Computed effects of sequence edits on an antibody Fv directed at the Aeromonas regulator Cro

The binder covers a compact, positively charged surface of the target, made of short helices and the loops that join them. Lysine and arginine side chains stand around a smaller patch of nonpolar and aromatic residues. The target is the DNA-binding transcriptional regulator Cro from Aeromonas, and the chain modelled may be a single domain of it. Every statement about binding below rests on computed structures; neither the structures nor the outcomes were measured.

Target sequence: MRIEDPINYFGSATKAAAAIGYAKVCFGYWRNKNNGIVSERAAMRFVEVTNGALELGIEDYSVQPKQEERKQAA

Starting design, VH and VL: VH: EVKLEESGGGLVQPGGSMKLSCVASGITFSKSAMSWVRQSPEKGLEWVAEIDNEAEDYATHYAASVKGRFTISRDDSKSSVYLQMNNLRPEDTGIYYCTTKEYNKNLKTYWGQGTSLTVSS VL: DIVLTQSPASLAVSLGQRATISCRASESVFTGDFNALNWFQQRPGQPPKLLIYAASDLASGVPARFSGSGSGTDFSLNIHPMEEDDTAMYFCQQEKTDVITFGGGTKLEIK

Numbering is sequential along each chain, not an antibody scheme. Binder residues are marked VH or VL; all others belong to the target. In the starting model, VH E50 and D52 formed salt bridges with K24, and VH E56 hydrogen-bonded to T14 and to the backbone of A13. VH Y103 lay against G28. On the other side, VL T31, D33, F34, Y53, A54 and E95 covered a stretch from Y22 to K33. Each round below was compared with the working design, the best found up to that point.

Round 1. The edits VH L107M and VL E95K were together predicted to be neutral, and the working design was unchanged. VH L107 had only grazed N32, while M107 rested against it. VL E95 had sat on V25, and K95 made only slight contact there. VH Y103 lost G28 and VL A54 lost Y29, but VL Y53 gained a hydrogen bond to K33. These gains and losses may have roughly cancelled.

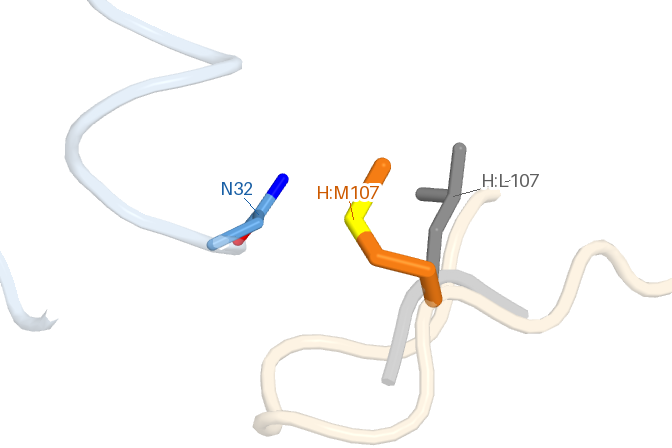
Close-up of VH L107M near target N32, with the old binder laid onto the new pose; the old side chain is gray, the new one orange and the target's residues blue. Each close-up shows one of several predicted models, with close polar atoms joined by dashes; the text goes by what most predictions agree on, which may be fewer bonds.

Round 2. VH L107D was combined with VL F34M. The pair was predicted to be beneficial, and both edits entered the working design. VH D107 hydrogen-bonded to N32, which leucine could not do through its side chain. VL M34 kept V25 and Y29 but gave up C26. Elsewhere, VH D57 formed a salt bridge with K15, and VH N106 hydrogen-bonded to the backbone of V25. The added polar contacts are a plausible source of the gain, though the two edits were not separated.

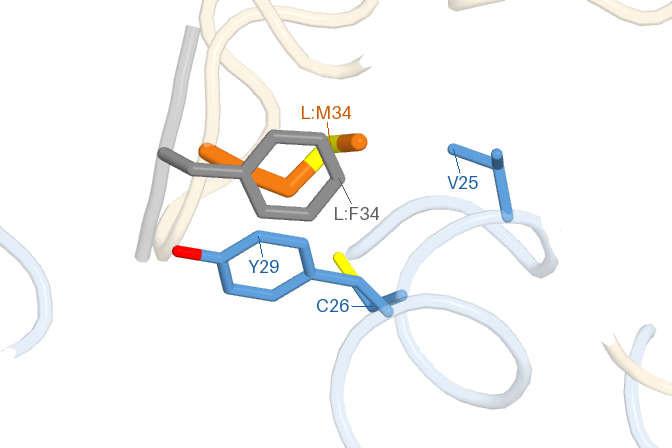
Close-up of VL F34M with target V25, C26 and Y29.

Round 3. VH E50W and VH N104Y were predicted to be neutral, so neither was kept. Tryptophan cannot replace the negative charge of VH E50, and the salt bridge with K24 disappeared. VH Y104 lay against R31, as N104 had. The bridge from VH D57 to K15 was also lost. Why these losses cost so little is not clear from the contacts.

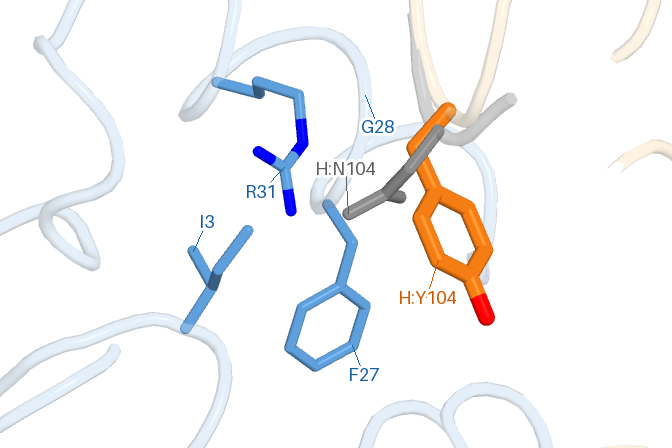
Close-up of VH N104Y with target I3, F27, G28 and R31.

Round 4. Four edits, VH Y103F, VL T31V, VL G32Y and VL Y53H, were predicted to be strongly deleterious together, and the working design stood. Before the change, VL T31 rested on A23 and VL Y53 on N32, while VH Y103 and VL G32 made only light contact with R31 and Y22. Afterwards the model could not place these residues reliably against the target, so their new contacts cannot be read and no single edit can be blamed.

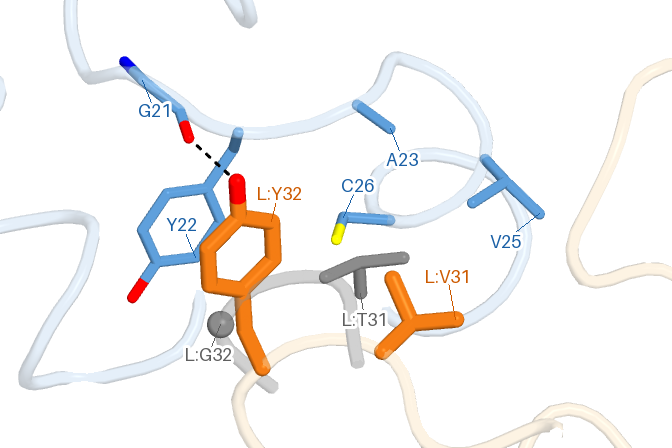
Close-up of VL T31V and VL G32Y with target G21, Y22, A23, V25 and C26.

Round 5. The edits were VH A55N, K105N, N106V and T109I. As a set they were predicted to be beneficial, and all four were carried forward. VH V106 touched G28, Y29 and N32, but the hydrogen bond from the N106 side chain to the backbone of V25 was gone. VH N105 touched N32 only lightly, where K105 had covered R31 and N32. Position 55 still skimmed G11 and S12, and position 109 had no lasting contact before or after. The contacts do not explain the improvement.

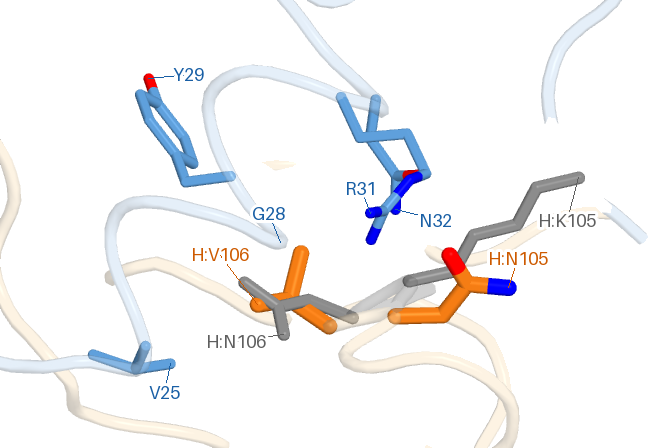
Close-up of VH N106V and VH K105N with target V25, G28, Y29, R31 and N32.

Round 6. VH E56P, VL T31N, VL G32L and VL Y53R were predicted to be strongly deleterious in combination, and none was kept. VH E56 had hydrogen-bonded to T14 and to the backbones of A13 and T14; P56 made no lasting contact. VL N31 exchanged A23 and C26 for Y22, L32 also leaned on Y22, and R53 lost K33. The whole binder moved on the target. Proline has no polar side chain to replace the glutamate's hydrogen bonds, which probably contributed.

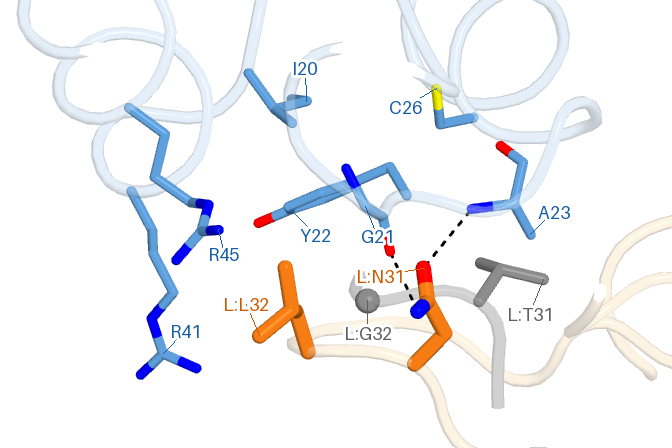
Close-up of VL T31N and VL G32L with target I20, G21, Y22, A23, C26, R41 and R45.

Round 7. VH V106T and VL M34F were predicted to be neutral, leaving the working design as it was. VH T106 kept G28 and N32 but lost Y29, while VL F34 regained C26 alongside V25 and Y29. VH D107 gained a salt bridge with K33 as VL D57 lost its own to the same lysine. The bridge between VH E50 and K24 was lost as well. One acid taking over from another at K33 may help explain the even result.

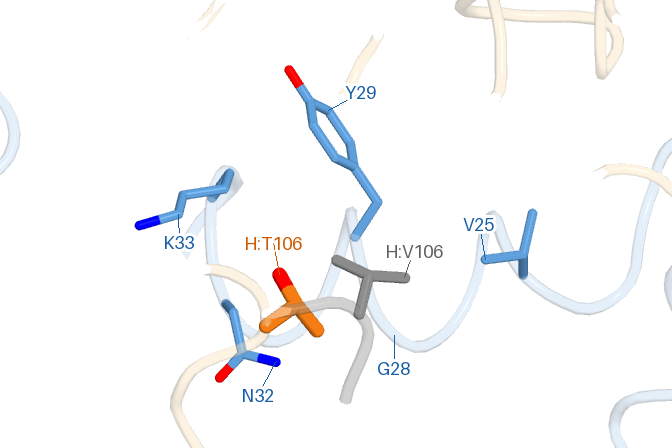
Close-up of VH V106T with target V25, G28, Y29, N32 and K33.

Round 8. VH D52T with VL Y53S was predicted to be deleterious, and the working design was retained. VH D52 had held K24 in a salt bridge; uncharged T52 only brushed it. VL Y53 had rested on K33, and the small S53 reached nothing lasting. Loss of the negative charge facing K24 is a likely part of the cost, but VL Y53S may share it.

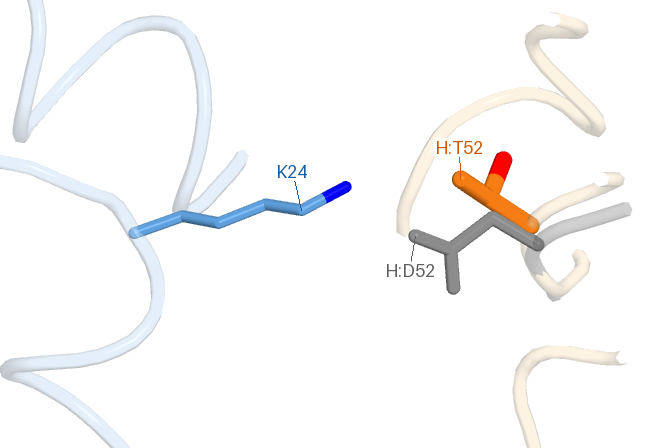
Close-up of VH D52T with target K24.

Round 9. The edits VH T28N, VH N55H, VH Y103R and VL D98K were predicted to be neutral as a group and were not adopted. VH position 28 had no lasting contact either way. VH H55 added a light touch on I7 to those on G11 and S12. VH Y103 had lain against R31, whereas R103 hydrogen-bonded to it through its own backbone. VL position 98 moved from grazing K24 to grazing T14. The salt bridge from VH E50 to K24 was lost, while VL Y53 gained a hydrogen bond to N32.

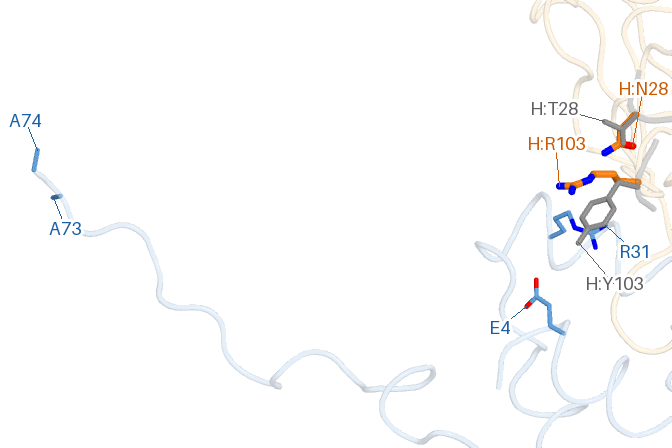
Close-up of VH Y103R and VH T28N with target E4, R31, A73 and A74.

Round 10. VH V106Y and VL A36T were predicted to be deleterious, and the working design did not change. VH V106 had touched G28, Y29 and N32; Y106 kept only G28. VL position 36 grazed V25 in both models. Tyrosine's larger size may suit this spot poorly, although VL A36T was not tested apart from it.

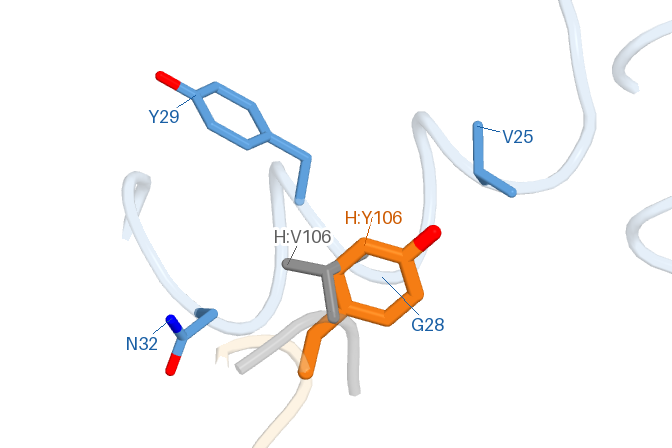
Close-up of VH V106Y with target V25, G28, Y29 and N32.

Round 11. VH N55D, VH Y103A, VL G32F and VL Y53R were predicted to be strongly deleterious together, so the working design was kept. VH A103 was too small to do more than graze R31, which Y103 had covered. VL F32 settled on Y22, and VL R53 gave up K33. VH D55 touched G11 and S12 as lightly as N55 had. The blame cannot be divided among the four.

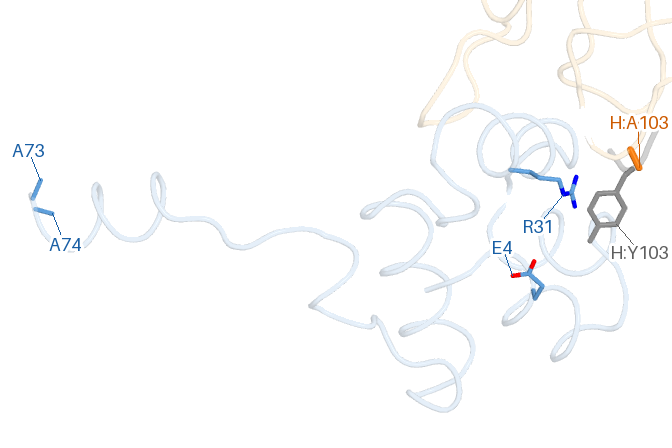
Close-up of VH Y103A with target E4, R31, A73 and A74.

Round 12. VH K101Y and VH N104F were predicted to be deleterious, and neither was carried forward. VH K101 had grazed V25, a contact Y101 did not keep. VH N104 had skimmed G28 and R31, and F104 reached only G28. Such small changes in contact do not account for the result.

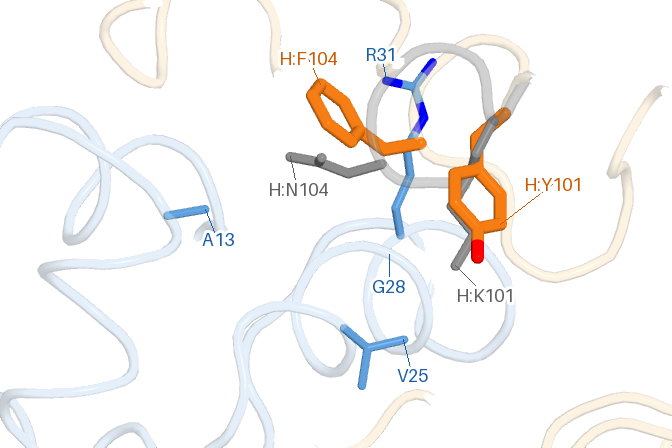
Close-up of VH N104F and VH K101Y with target A13, V25, G28 and R31.

Round 13. The set VH N55K, VH D107F, VL G32L and VL E95Y was predicted to be strongly deleterious, and the working design remained. VH K55 gained a hydrogen bond to N8. VH F107 lay against N32 but lost the hydrogen bond that D107 had made to it, as its side chain is nonpolar. VH V106 lost G28, Y29 and N32 altogether. VL L32 leaned on Y22 and R41, and VL Y95 stayed on V25.

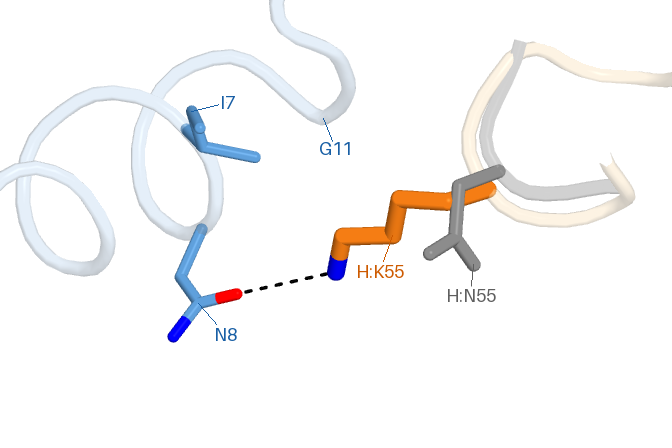
Close-up of VH N55K with target I7, N8 and G11.

Round 14. VL G32V and VL K96Y were predicted to be deleterious and were left out of the working design. Both new side chains made more contact than the old: V32 with Y22 and R41, Y96 with A23. VL D33, however, lost its contact with Y22. Extra bulk at VL 32 may disturb its neighbours, though the contacts alone do not prove it.

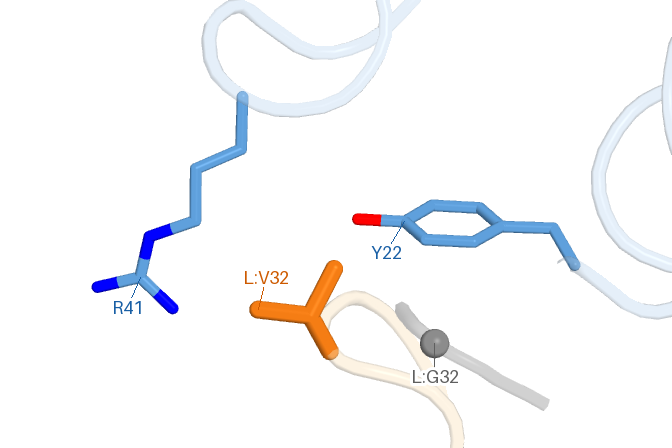
Close-up of VL G32V with target Y22 and R41.

Round 15. VL T31Y and VL E95F were predicted to be strongly deleterious, with no change to the working design. VL T31 had rested on A23 and C26; Y31 kept A23, gained Y22 and lost C26. VL F95 still covered V25. VL D33 gained a hydrogen bond to Y22 but left W30, and VH V106 lost N32. The larger tyrosine may fit less well than threonine, but the edits were not separated.

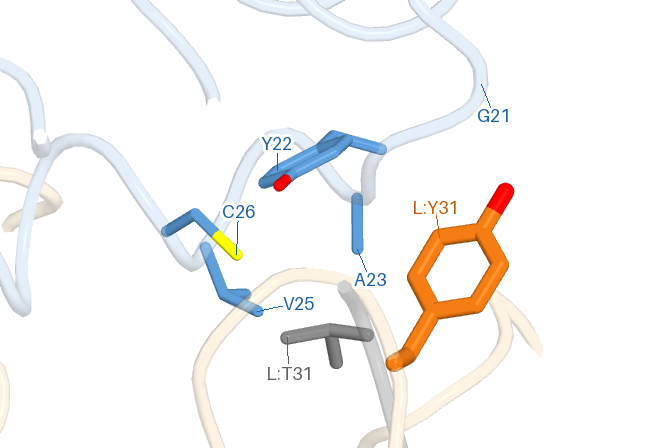
Close-up of VL T31Y with target G21, Y22, A23, V25 and C26.

Round 16. VH V106N and VL F30Q were predicted to be beneficial, and both joined the working design. VH N106 restored the side-chain hydrogen bond to the backbone of V25 and its own backbone's bond to N32, while keeping G28. VL position 30 had no lasting contact before or after. New contacts included a salt bridge from VH E102 to R31 and hydrogen bonds from VH Y103 and VL T31 to the backbones of A13 and A23. VL D33 lost Y22 and W30. Asparagine's polar side chain, which valine lacks, probably helped.

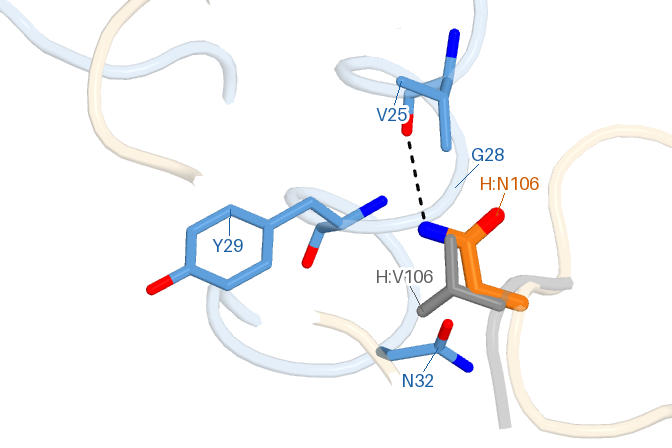
Close-up of VH V106N with target V25, G28, Y29 and N32.

The working design after round 16 was the best overall, and was predicted to be far better than the start. It differs from it by VH A55N, K105N, L107D and T109I, and by VL F30Q and F34M; VH 106 is again the original asparagine.

Final design, VH and VL: VH: EVKLEESGGGLVQPGGSMKLSCVASGITFSKSAMSWVRQSPEKGLEWVAEIDNENEDYATHYAASVKGRFTISRDDSKSSVYLQMNNLRPEDTGIYYCTTKEYNNNDKIYWGQGTSLTVSS VL: DIVLTQSPASLAVSLGQRATISCRASESVQTGDMNALNWFQQRPGQPPKLLIYAASDLASGVPARFSGSGSGTDFSLNIHPMEEDDTAMYFCQQEKTDVITFGGGTKLEIK

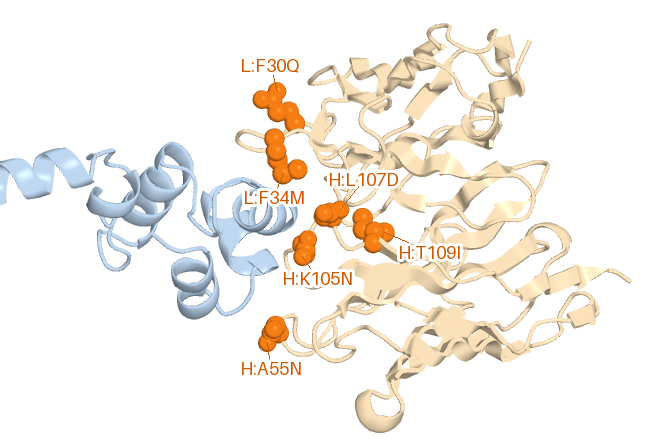
The whole final complex, with the target in pale blue, the binder in pale orange and the side chains that differ from the start as orange spheres.

What this target wants from a binder is, first, acidic side chains facing its basic rim. The predictions favor keeping VH D52 opposite K24 and VH E56 near A13 and T14, though each was replaced only alongside other edits. VH E50 also meets K24, but its bridge was absent in three neutral rounds, so it seems less critical. In the final model, VH D57, VH E102 and VL D57 pair with K15, R31 and K33.

In the third heavy-chain loop, the predictions favor asparagine at VH 106, where threonine was tolerated in place of valine and tyrosine came with a loss. Aspartate at VH 107 arrived with a gain, whereas phenylalanine there was part of a poor set. Tyrosine at VH 103 is the safer choice: arginine was tolerated, but alanine and phenylalanine appeared only in strongly deleterious rounds.

On the light chain, VL 34 needs a nonpolar side chain against V25, C26 and Y29, and either methionine or phenylalanine seems to serve. The predictions favor threonine at VL 31, glycine at VL 32 and tyrosine at VL 53, since every round that replaced any of them was deleterious. VL 95 tolerated lysine once, while aromatic residues there appeared only in failing sets. The choices to avoid are added bulk at VL 31 and 32, loss of the tyrosine at VL 53, and removal of the acids that face the target's lysines. Because most edits were tried in groups, these remain leanings rather than settled rules.